User: What is the target, and where is its site?

Model: It is a TetR family transcriptional regulator from Mycobacterium, possibly one domain of it. The site is mostly helical, with adjoining loops.

User: The target sequence is: MADLVAASGASIGSIYHHFGGKTELFLAMFEQMANAVDRRIEKTMREAGDGADPRRIFELHVRAYLAAMWENRRLARVLTSEDTPPGFEAARRGRMQAAFRHWMAVLELDRSVRGQLLRRVLVATIAESSLMVAECEDPDDVPAITDAAVEWIDRIIG

The starting 65-residue minibinder is: MTREEKERLGREIMKAYEELDAEDTLRFLRSIDPDVLLRVLLEAIPDDYFRENPRFVRLIAEAFA

The predicted pose of the binder on its target:
């Protein structure tokens, strides 16, 4: 279980304490976003019930994450803006990539160089999809992006 | 917004936090357009104010939630 809240509370606080005065603001905003993502994942997994196969479990995490990005797009836009303090974007991206990698652990992808590349591609696909979702003006584009991302991820895994 | 308007709103935000309870402060913050609020927070409120007022920081994050 890769809870963004638990990891962000311990990890982000210790990593970011050197970023200056506005850092406290952005850390608090990240915590709110992480809480929202975790709540959405918990809800989605609860509704799916037990027994989902690994591909379905991963798909549900991706769908829940993108839904949370849309539902909390004001926070998402602030957290990915050019207004963030120096170093915050890299730290935020690293934390999110760690979460995505944790979710995909259920897939048990091999440890070869090909598997390493596959993980990077999946991470990038989720990350880019989330940015598009957060910036949507037409809410009908959100399910279109989400379904495409899930479809392409499934094809890429094989 | 002009620089003067941002500074005026920044003072109003700090005054609201200092004079109102948490619920009323949050209501005031949510009445401000989010893009305007972000600009004012970044440009018109001193860095030290955020460090000195952790409750204010938490209310701001709540307002954007």
């Amino acid at each position: 279980m890769a809870d963004l809240v638990a990891a962000s509370g311990a990890s982000i606080g210790s990593i970011y304490h050197h970023f200056g005065g506005k850092t406290e603001l952005f850390l608090a905003m990240f915590e709110q976003m992480a809480n929202a993502v975790d709540r959405r994942i918990e809800k989605t997994m609860r509704e799916a019930g037990d027994g989902a196969d690994p591909r379905r479990i991963f798909e549900l995490h991706v769908r829940a994450y993108l839904a949370a990005m849309w539902e909390n797009r004001r926070l998402a836009r602030v957290l990915t803006s050019e207004d963030t303090p120096p170093g915050f974007e890299a730290a935020r991206r690293g934390r999110m990539q760690a979460a995505f990698r944790h979710w995909m652990a259920v897939l048990e992808l091999d440890r070869s160089v090909r598997g390493q590349l596959l993980r990077r591609v999946l991470v990038a696909t989720i990350a880019e999809s989330s940015l598009m979702v957060a910036e949507c003006e037409d809410p009908d584009d959100v399910p279109a992006i989400t379904d495409a991302a899930v479809e392409w991820i499934d094809r890429i895994i094989g | 917004m002009t620089r003067e308007e941002k500074e005026r709103l920044g003072r109003e935000i700090m005054k609201a936090y200092e004079e109102l309870d948490a619920e009323d402060t949050l209501r005031f913050l949510r009445s401000i357009d989010p893009d305007v609020l972000l600009r004012v927070l970044l440009e018109a409120i001193p860095d030290d104010y955020f460090r000195e007022n952790p409750r204010f920081v938490r209310l701001i994050a709540e307002a954007f939630a």

Are the outcomes measured?

Model: No, structures and outcomes alike are predictions, with no experimental affinity data behind them. Each candidate mutates the binder and is compared with the reference, the best design so far.

User: Binder P46 and E62 graze target K22 and Q32 respectively, while F64 packs on target M29, L75 and V78. With P46->L, E62->M and F64->L, is binding tightened or loosened?

Model: Greatly loosened, by the look of the prediction. No reliable pose emerges. Losing the aromatic ring may matter, but the mutations are not separated.

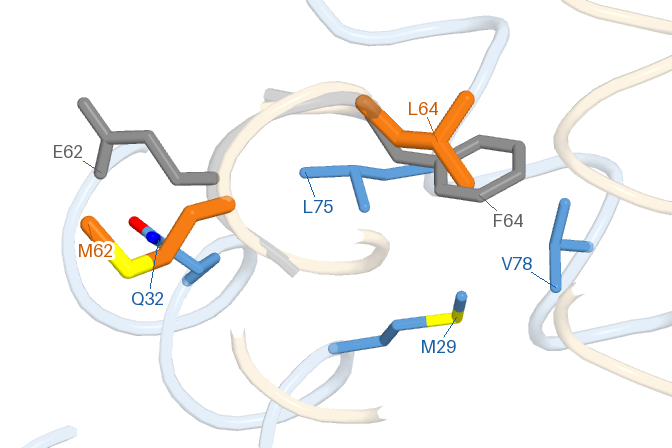
F64->L and E62->M overlaid on the reference pose near target M29, Q32, L75 and V78, with old side chains gray, new ones orange and target residues blue. Dashes in these pictures mark polar contacts in a single prediction; the text goes by what most predictions agree on, which may be fewer bonds.

User: Binder R51 brushes target G20 and G21, and A61 rests on target A28 and M29. Is R51->Y, A61->K and F64->L better, worse or a tie?

Model: Far worse, as predicted, with no dependable placement. Lysine may be too long and charged for that nonpolar spot.

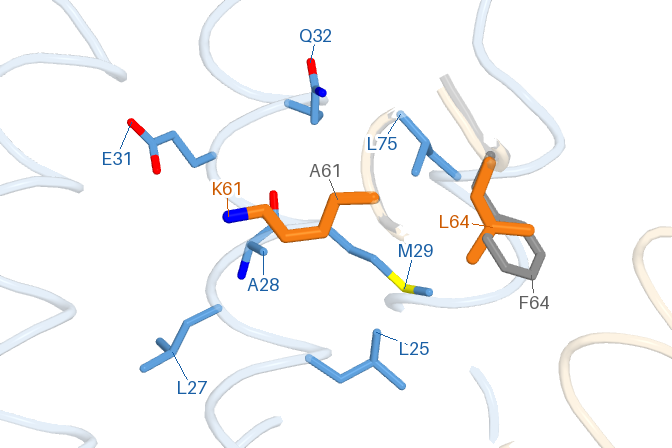
A61->K and F64->L overlaid on the reference pose near target A28, M29 and L75.

User: Binder L42 packs on target F26 and D83, and D47 touches target G21 and salt-bridges K22. Does L42->Q, D47->K and E62->K hold on more tightly?

Model: Seemingly not; its predicted grip loosens sharply, and the pose is uncertain. Binder K47 would plausibly repel target K22.

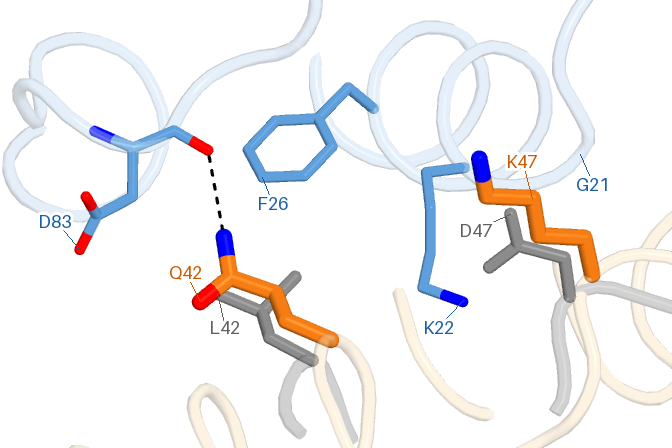
L42->Q and D47->K near target G21, K22, F26 and D83.

User: At two of those positions, do L42->F and D47->A hurt binding?

Model: Yes, badly, in the prediction, which finds no convincing pose. Alanine cannot form the salt bridge, and phenylalanine may fit poorly.

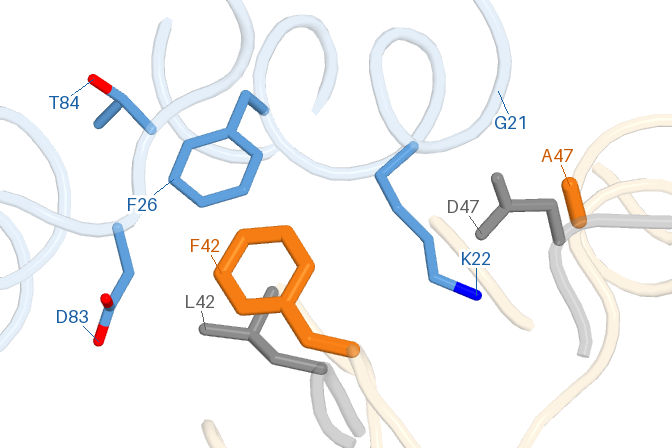
L42->F and D47->A near target K22, F26 and D83.

User: Binder I60 packs on target L25. Does I60->E make a better binder?

Model: No, a much worse one is predicted, without a trustworthy pose. This lone mutation suggests that the hydrophobic contact cannot accept a carboxylate, which is costly to shield from water.

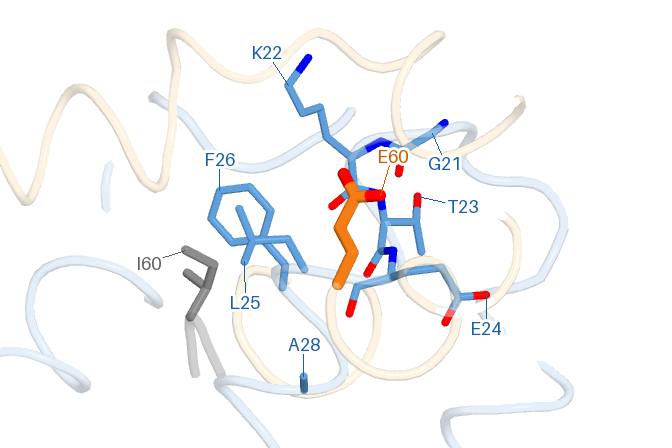
I60->E overlaid on the reference pose near target L25.

User: Binder P34 lies against target R74, and A61 against target A28 and M29. Do P34->Q and A61->F tighten or loosen binding?

Model: Predicted binding loosens greatly, and the binder has no settled position. A ring may overfill alanine's space, though glutamine could contribute.

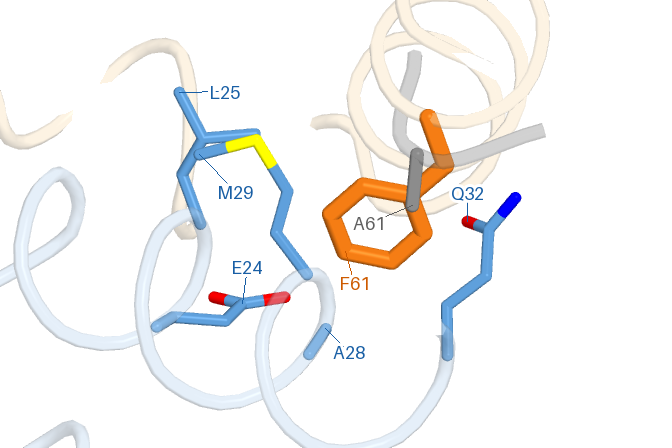
A61->F near target A28, M29 and Q32.

User: Binder R51 only skims target G20 and G21. Is R51->L better, worse or a tie?

Model: Better, by prediction, and it becomes the reference. L51 packs on both glycines. Lacking side chains, they expose backbone that a compact nonpolar group can probably cover well.

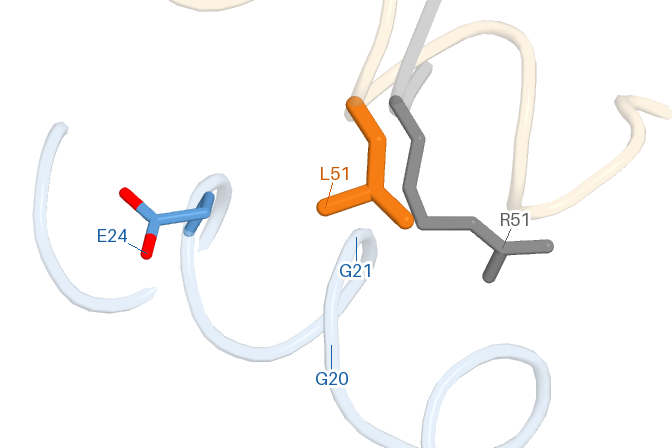
R51->L near target G20, G21 and E24.

User: In this reference, binder P34 grazes target R74, D47 bonds to target G21 and K22, and F50 packs on target G21, K22 and L25. Does P34->D, D47->E and F50->N hold more tightly?

Model: Seemingly not; the modelled grip is far looser. D34 salt-bridges target R74, and E47 keeps the K22 bridge but loses the hydrogen bond to its backbone. N50 packs only on target G21. The lost aromatic cover may outweigh the added charge pair.

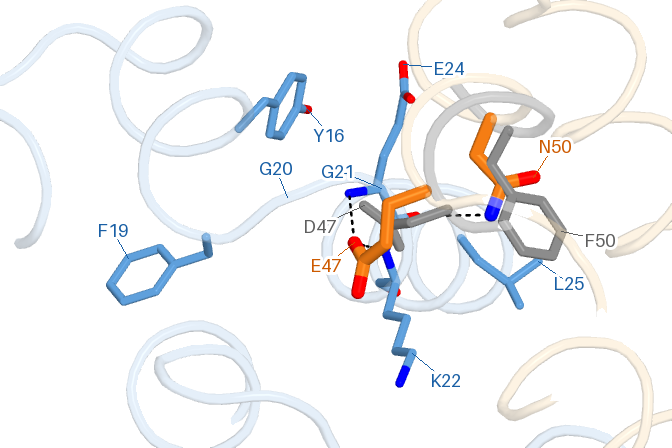
D47->E and F50->N near target G21, K22 and L25.

User: Binder L41 now lightly touches target K22, and F64 sits on target M29, L75 and V78. Do L41->Y and F64->W hurt binding?

Model: Yes, severely, according to the prediction, which yields no credible pose. Either larger side chain could crowd the interface.

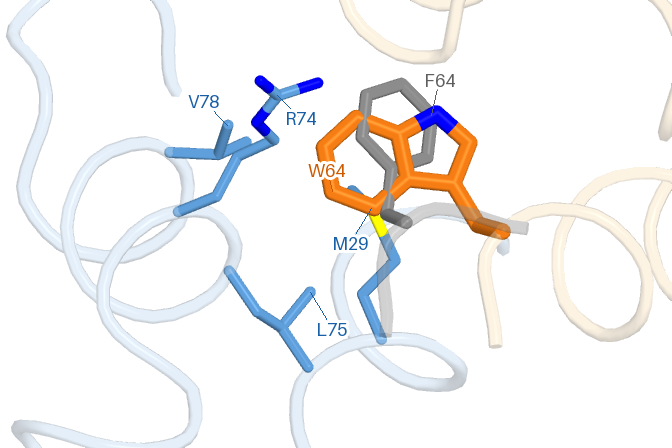
F64->W near target M29, L75 and V78.

User: Binder I60 covers target L25, and F64 covers that same hydrophobic patch of M29, L75 and V78. Do I60->L and F64->V make a better binder?

Model: No, a far worse one is expected, with its placement unresolved. Both remain hydrophobic, so size and shape probably matter too.

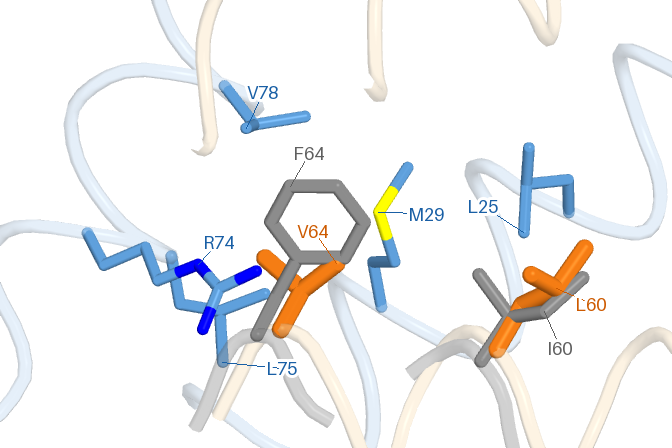
F64->V and I60->L near target L25, M29, L75 and V78.

User: Binder I45 grazes target K22, L51 covers target G20 and G21, and A63 brushes target R74. With I45->L, L51->A and A63->R, is binding tightened or loosened?

Model: Much loosened in the prediction, with no firm pose. Alanine may leave the glycines uncovered, and arginine may repel target R74.

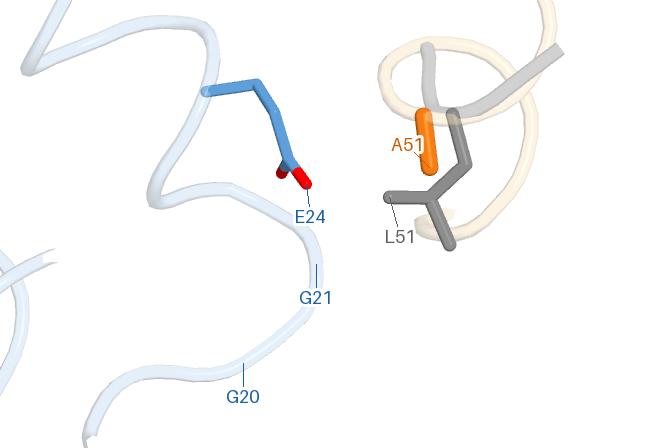
L51->A near target G20 and G21.

User: Binder A61 packs on target A28 and M29. Is A61->V alone better, worse or a tie?

Model: Worse, as computed. V61 keeps both contacts and reaches target Q32, while binder A65 loses its packing there. That trade may be unfavorable, but the contacts do not settle it.

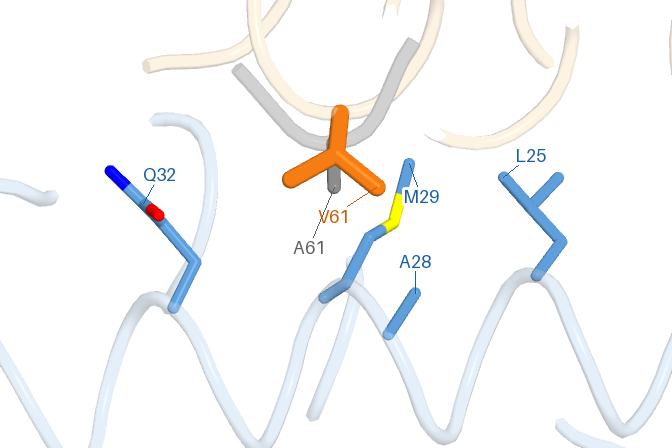
A61->V near target A28, M29 and Q32.

User: Binder D47 bridges to target K22, A61 meets target A28 and M29, and A65 touches target Q32 and hydrogen-bonds through backbone to R74. Does D47->F, A61->F and A65->W hold more tightly?

Model: Seemingly not; predicted binding falls steeply, leaving no reliable pose. The mutations remove a charge pair and add bulk that may not fit.

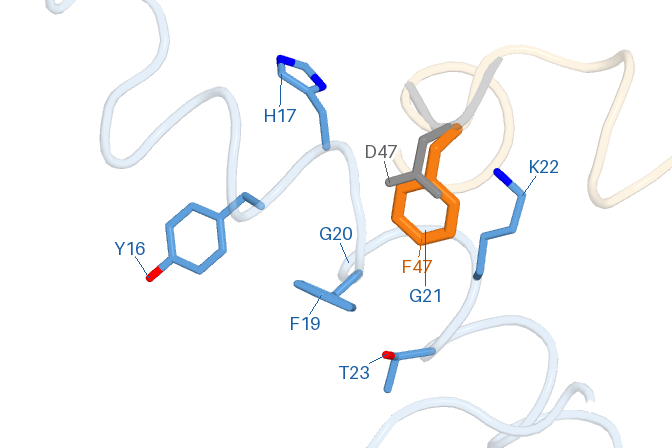
D47->F overlaid on the reference pose near target G20, G21 and K22.

User: Binder R39 salt-bridges target D83, F50 covers target G21, K22 and L25, and A61 faces target A28 and M29. Do R39->Q, F50->Q and A61->E hurt?

Model: Yes, heavy damage is predicted, and docking is uncertain. Losing the bridge, losing the ring or burying a charge could each be responsible.

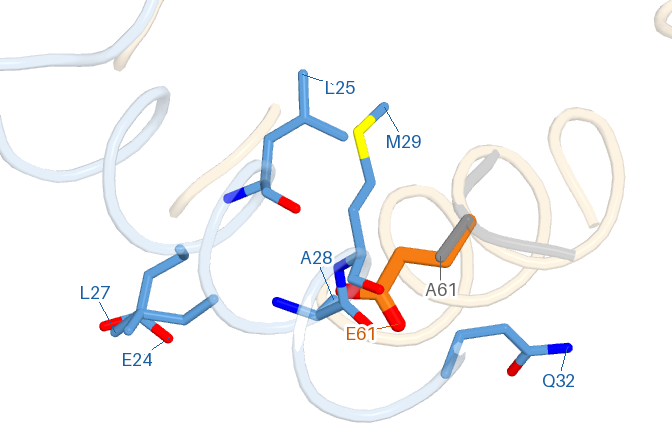
A61->E overlaid on the reference pose near target A28, M29 and Q32.

User: Binder P34 skims target R74, and L38 packs on target V78. Do P34->D and L38->K make a better binder?

Model: Yes, they are predicted to, and both enter the reference. D34 salt-bridges target R74. K38 packs on target F26, V78 and D83, and hydrogen-bonds to S81 and the backbone of V78 and D83. Lysine likely suits this spot because its carbon chain can pack while its amine reaches the oxygens where the helix gives way to a loop.

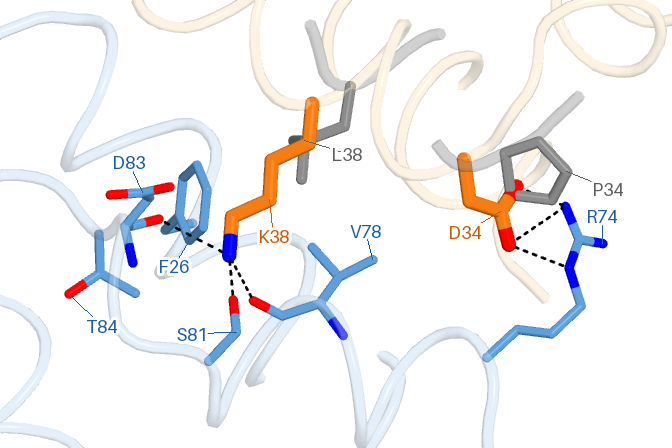
L38->K and P34->D near target F26, R74, V78, S81 and D83.

User: Binder A61 now packs just on target M29, and F64 on target M29, L75 and V78. Do A61->V and F64->L tighten or loosen binding?

Model: They loosen it, by the look of the prediction. V61 adds target A28 and Q32, while L64 trades target M29 for R74. Leucine may be too short to span the hydrophobic patch.

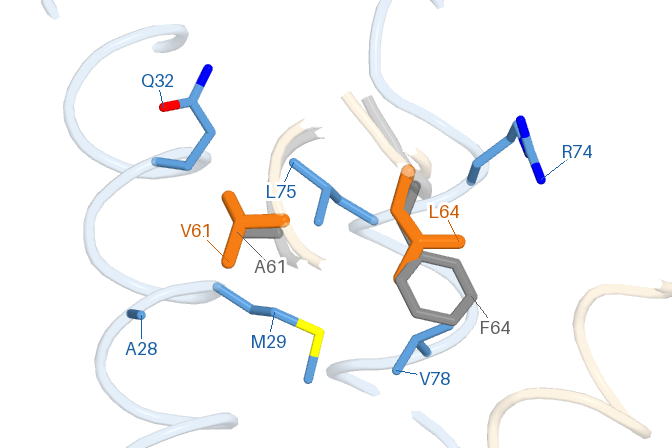
F64->L and A61->V near target A28, M29, R74, L75 and V78.

User: Binder D34 salt-bridges target R74. Is the reversion D34->P better, worse or a tie?

Model: Worse, in the prediction. Proline makes only glancing contact with target R74. This isolates position 34 and suggests that the charge pair helps in its own right.

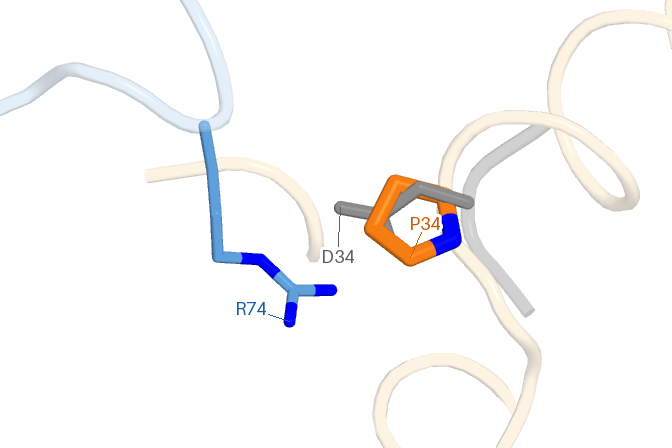
D34->P near target R74.

User: Binder V57 packs on target L25, A61 on target M29, and A65 grazes target Q32 and R74. Does V57->I, A61->V and A65->Q hold more tightly?

Model: Seemingly yes, by prediction, so all three join the reference. I57 adds target E24, and V61 adds target A28 and Q32. Q65 packs on and hydrogen-bonds to target Q32, with a backbone hydrogen bond to R74. Valine alone fared worse earlier, so its value may depend on these neighbors; no single mutation can be credited.

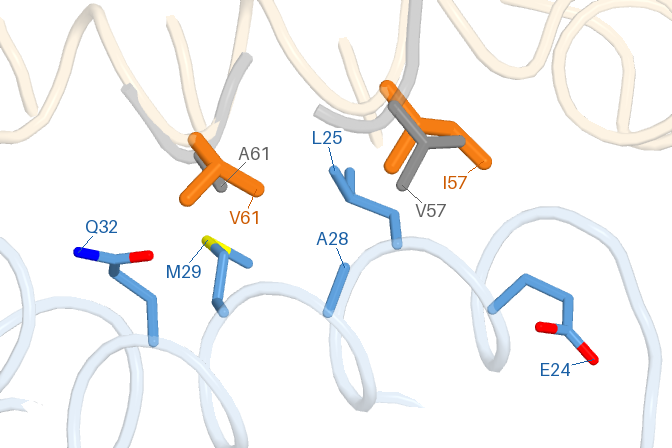
A61->V and V57->I near target E24, L25, A28, M29 and Q32.

User: Binder L42 packs on target F26, D83 and P85, and I45 has a backbone hydrogen bond to target K22. F64 covers target M29, L75 and V78, bonding backbone to backbone with L75. Do L42->F, I45->L and F64->L hurt?

Model: Yes, predicted binding suffers greatly. F42 adds target T84 and a backbone bond to K22, and L45 keeps its bond. However, L64 loses target M29 and the L75 hydrogen bond, and binder D47 loses its salt bridge. Those losses probably outweigh the gains.

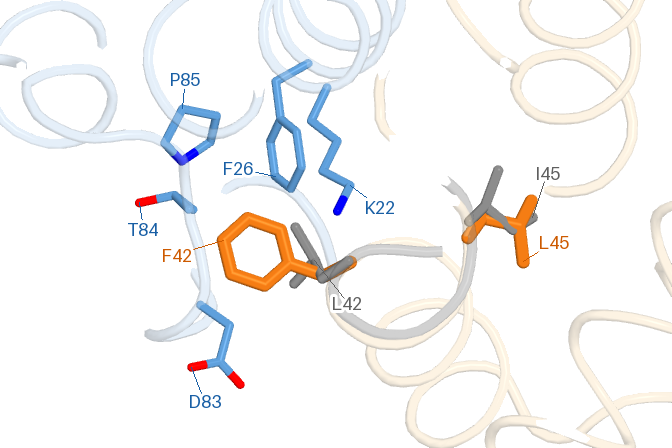
L42->F and I45->L near target K22, F26, D83, T84 and P85.

User: Which design is best overall?

Model: The one carrying P34->D, L38->K, R51->L, V57->I, A61->V and A65->Q. It is predicted to be far better than the start, with a confidently modelled interface.

Its sequence is: MTREEKERLGREIMKAYEELDAEDTLRFLRSIDDDVLKRVLLEAIPDDYFLENPRFIRLIVEAFQ

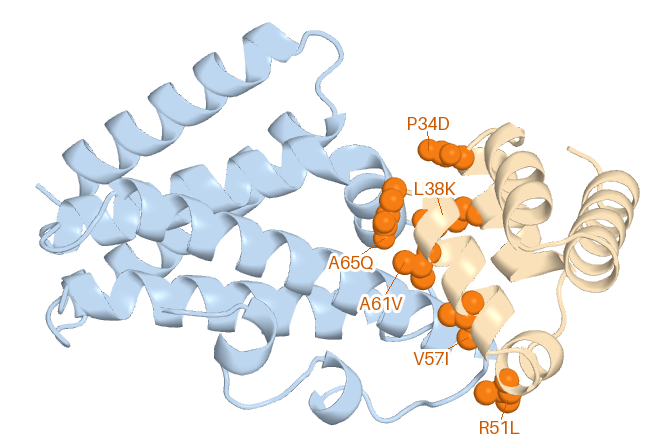
The final complex, with the target pale blue, the binder pale orange and side chains differing from the start as orange spheres.

User: What does this target want from a binder?

Model: The predictions favor a close-fitting hydrophobic center: binder F64 on target M29, L75 and V78, binder F50 and I60 on target L25, and binder L42 on target F26. Around it they favor complementary charges, with binder D34, R39 and D47 pairing with target R74, D83 and K22 respectively, and binder K38 bonding to the target's S81 loop. Binder L51 covers the target's glycines, while binder I57, V61 and Q65 are favored as a set.

They argue against an acid at binder position 60. Less certainly, since these mutations came in combinations, they also disfavor replacing F64, L42 or D47, making position 50 polar, and putting rings or charges at 61.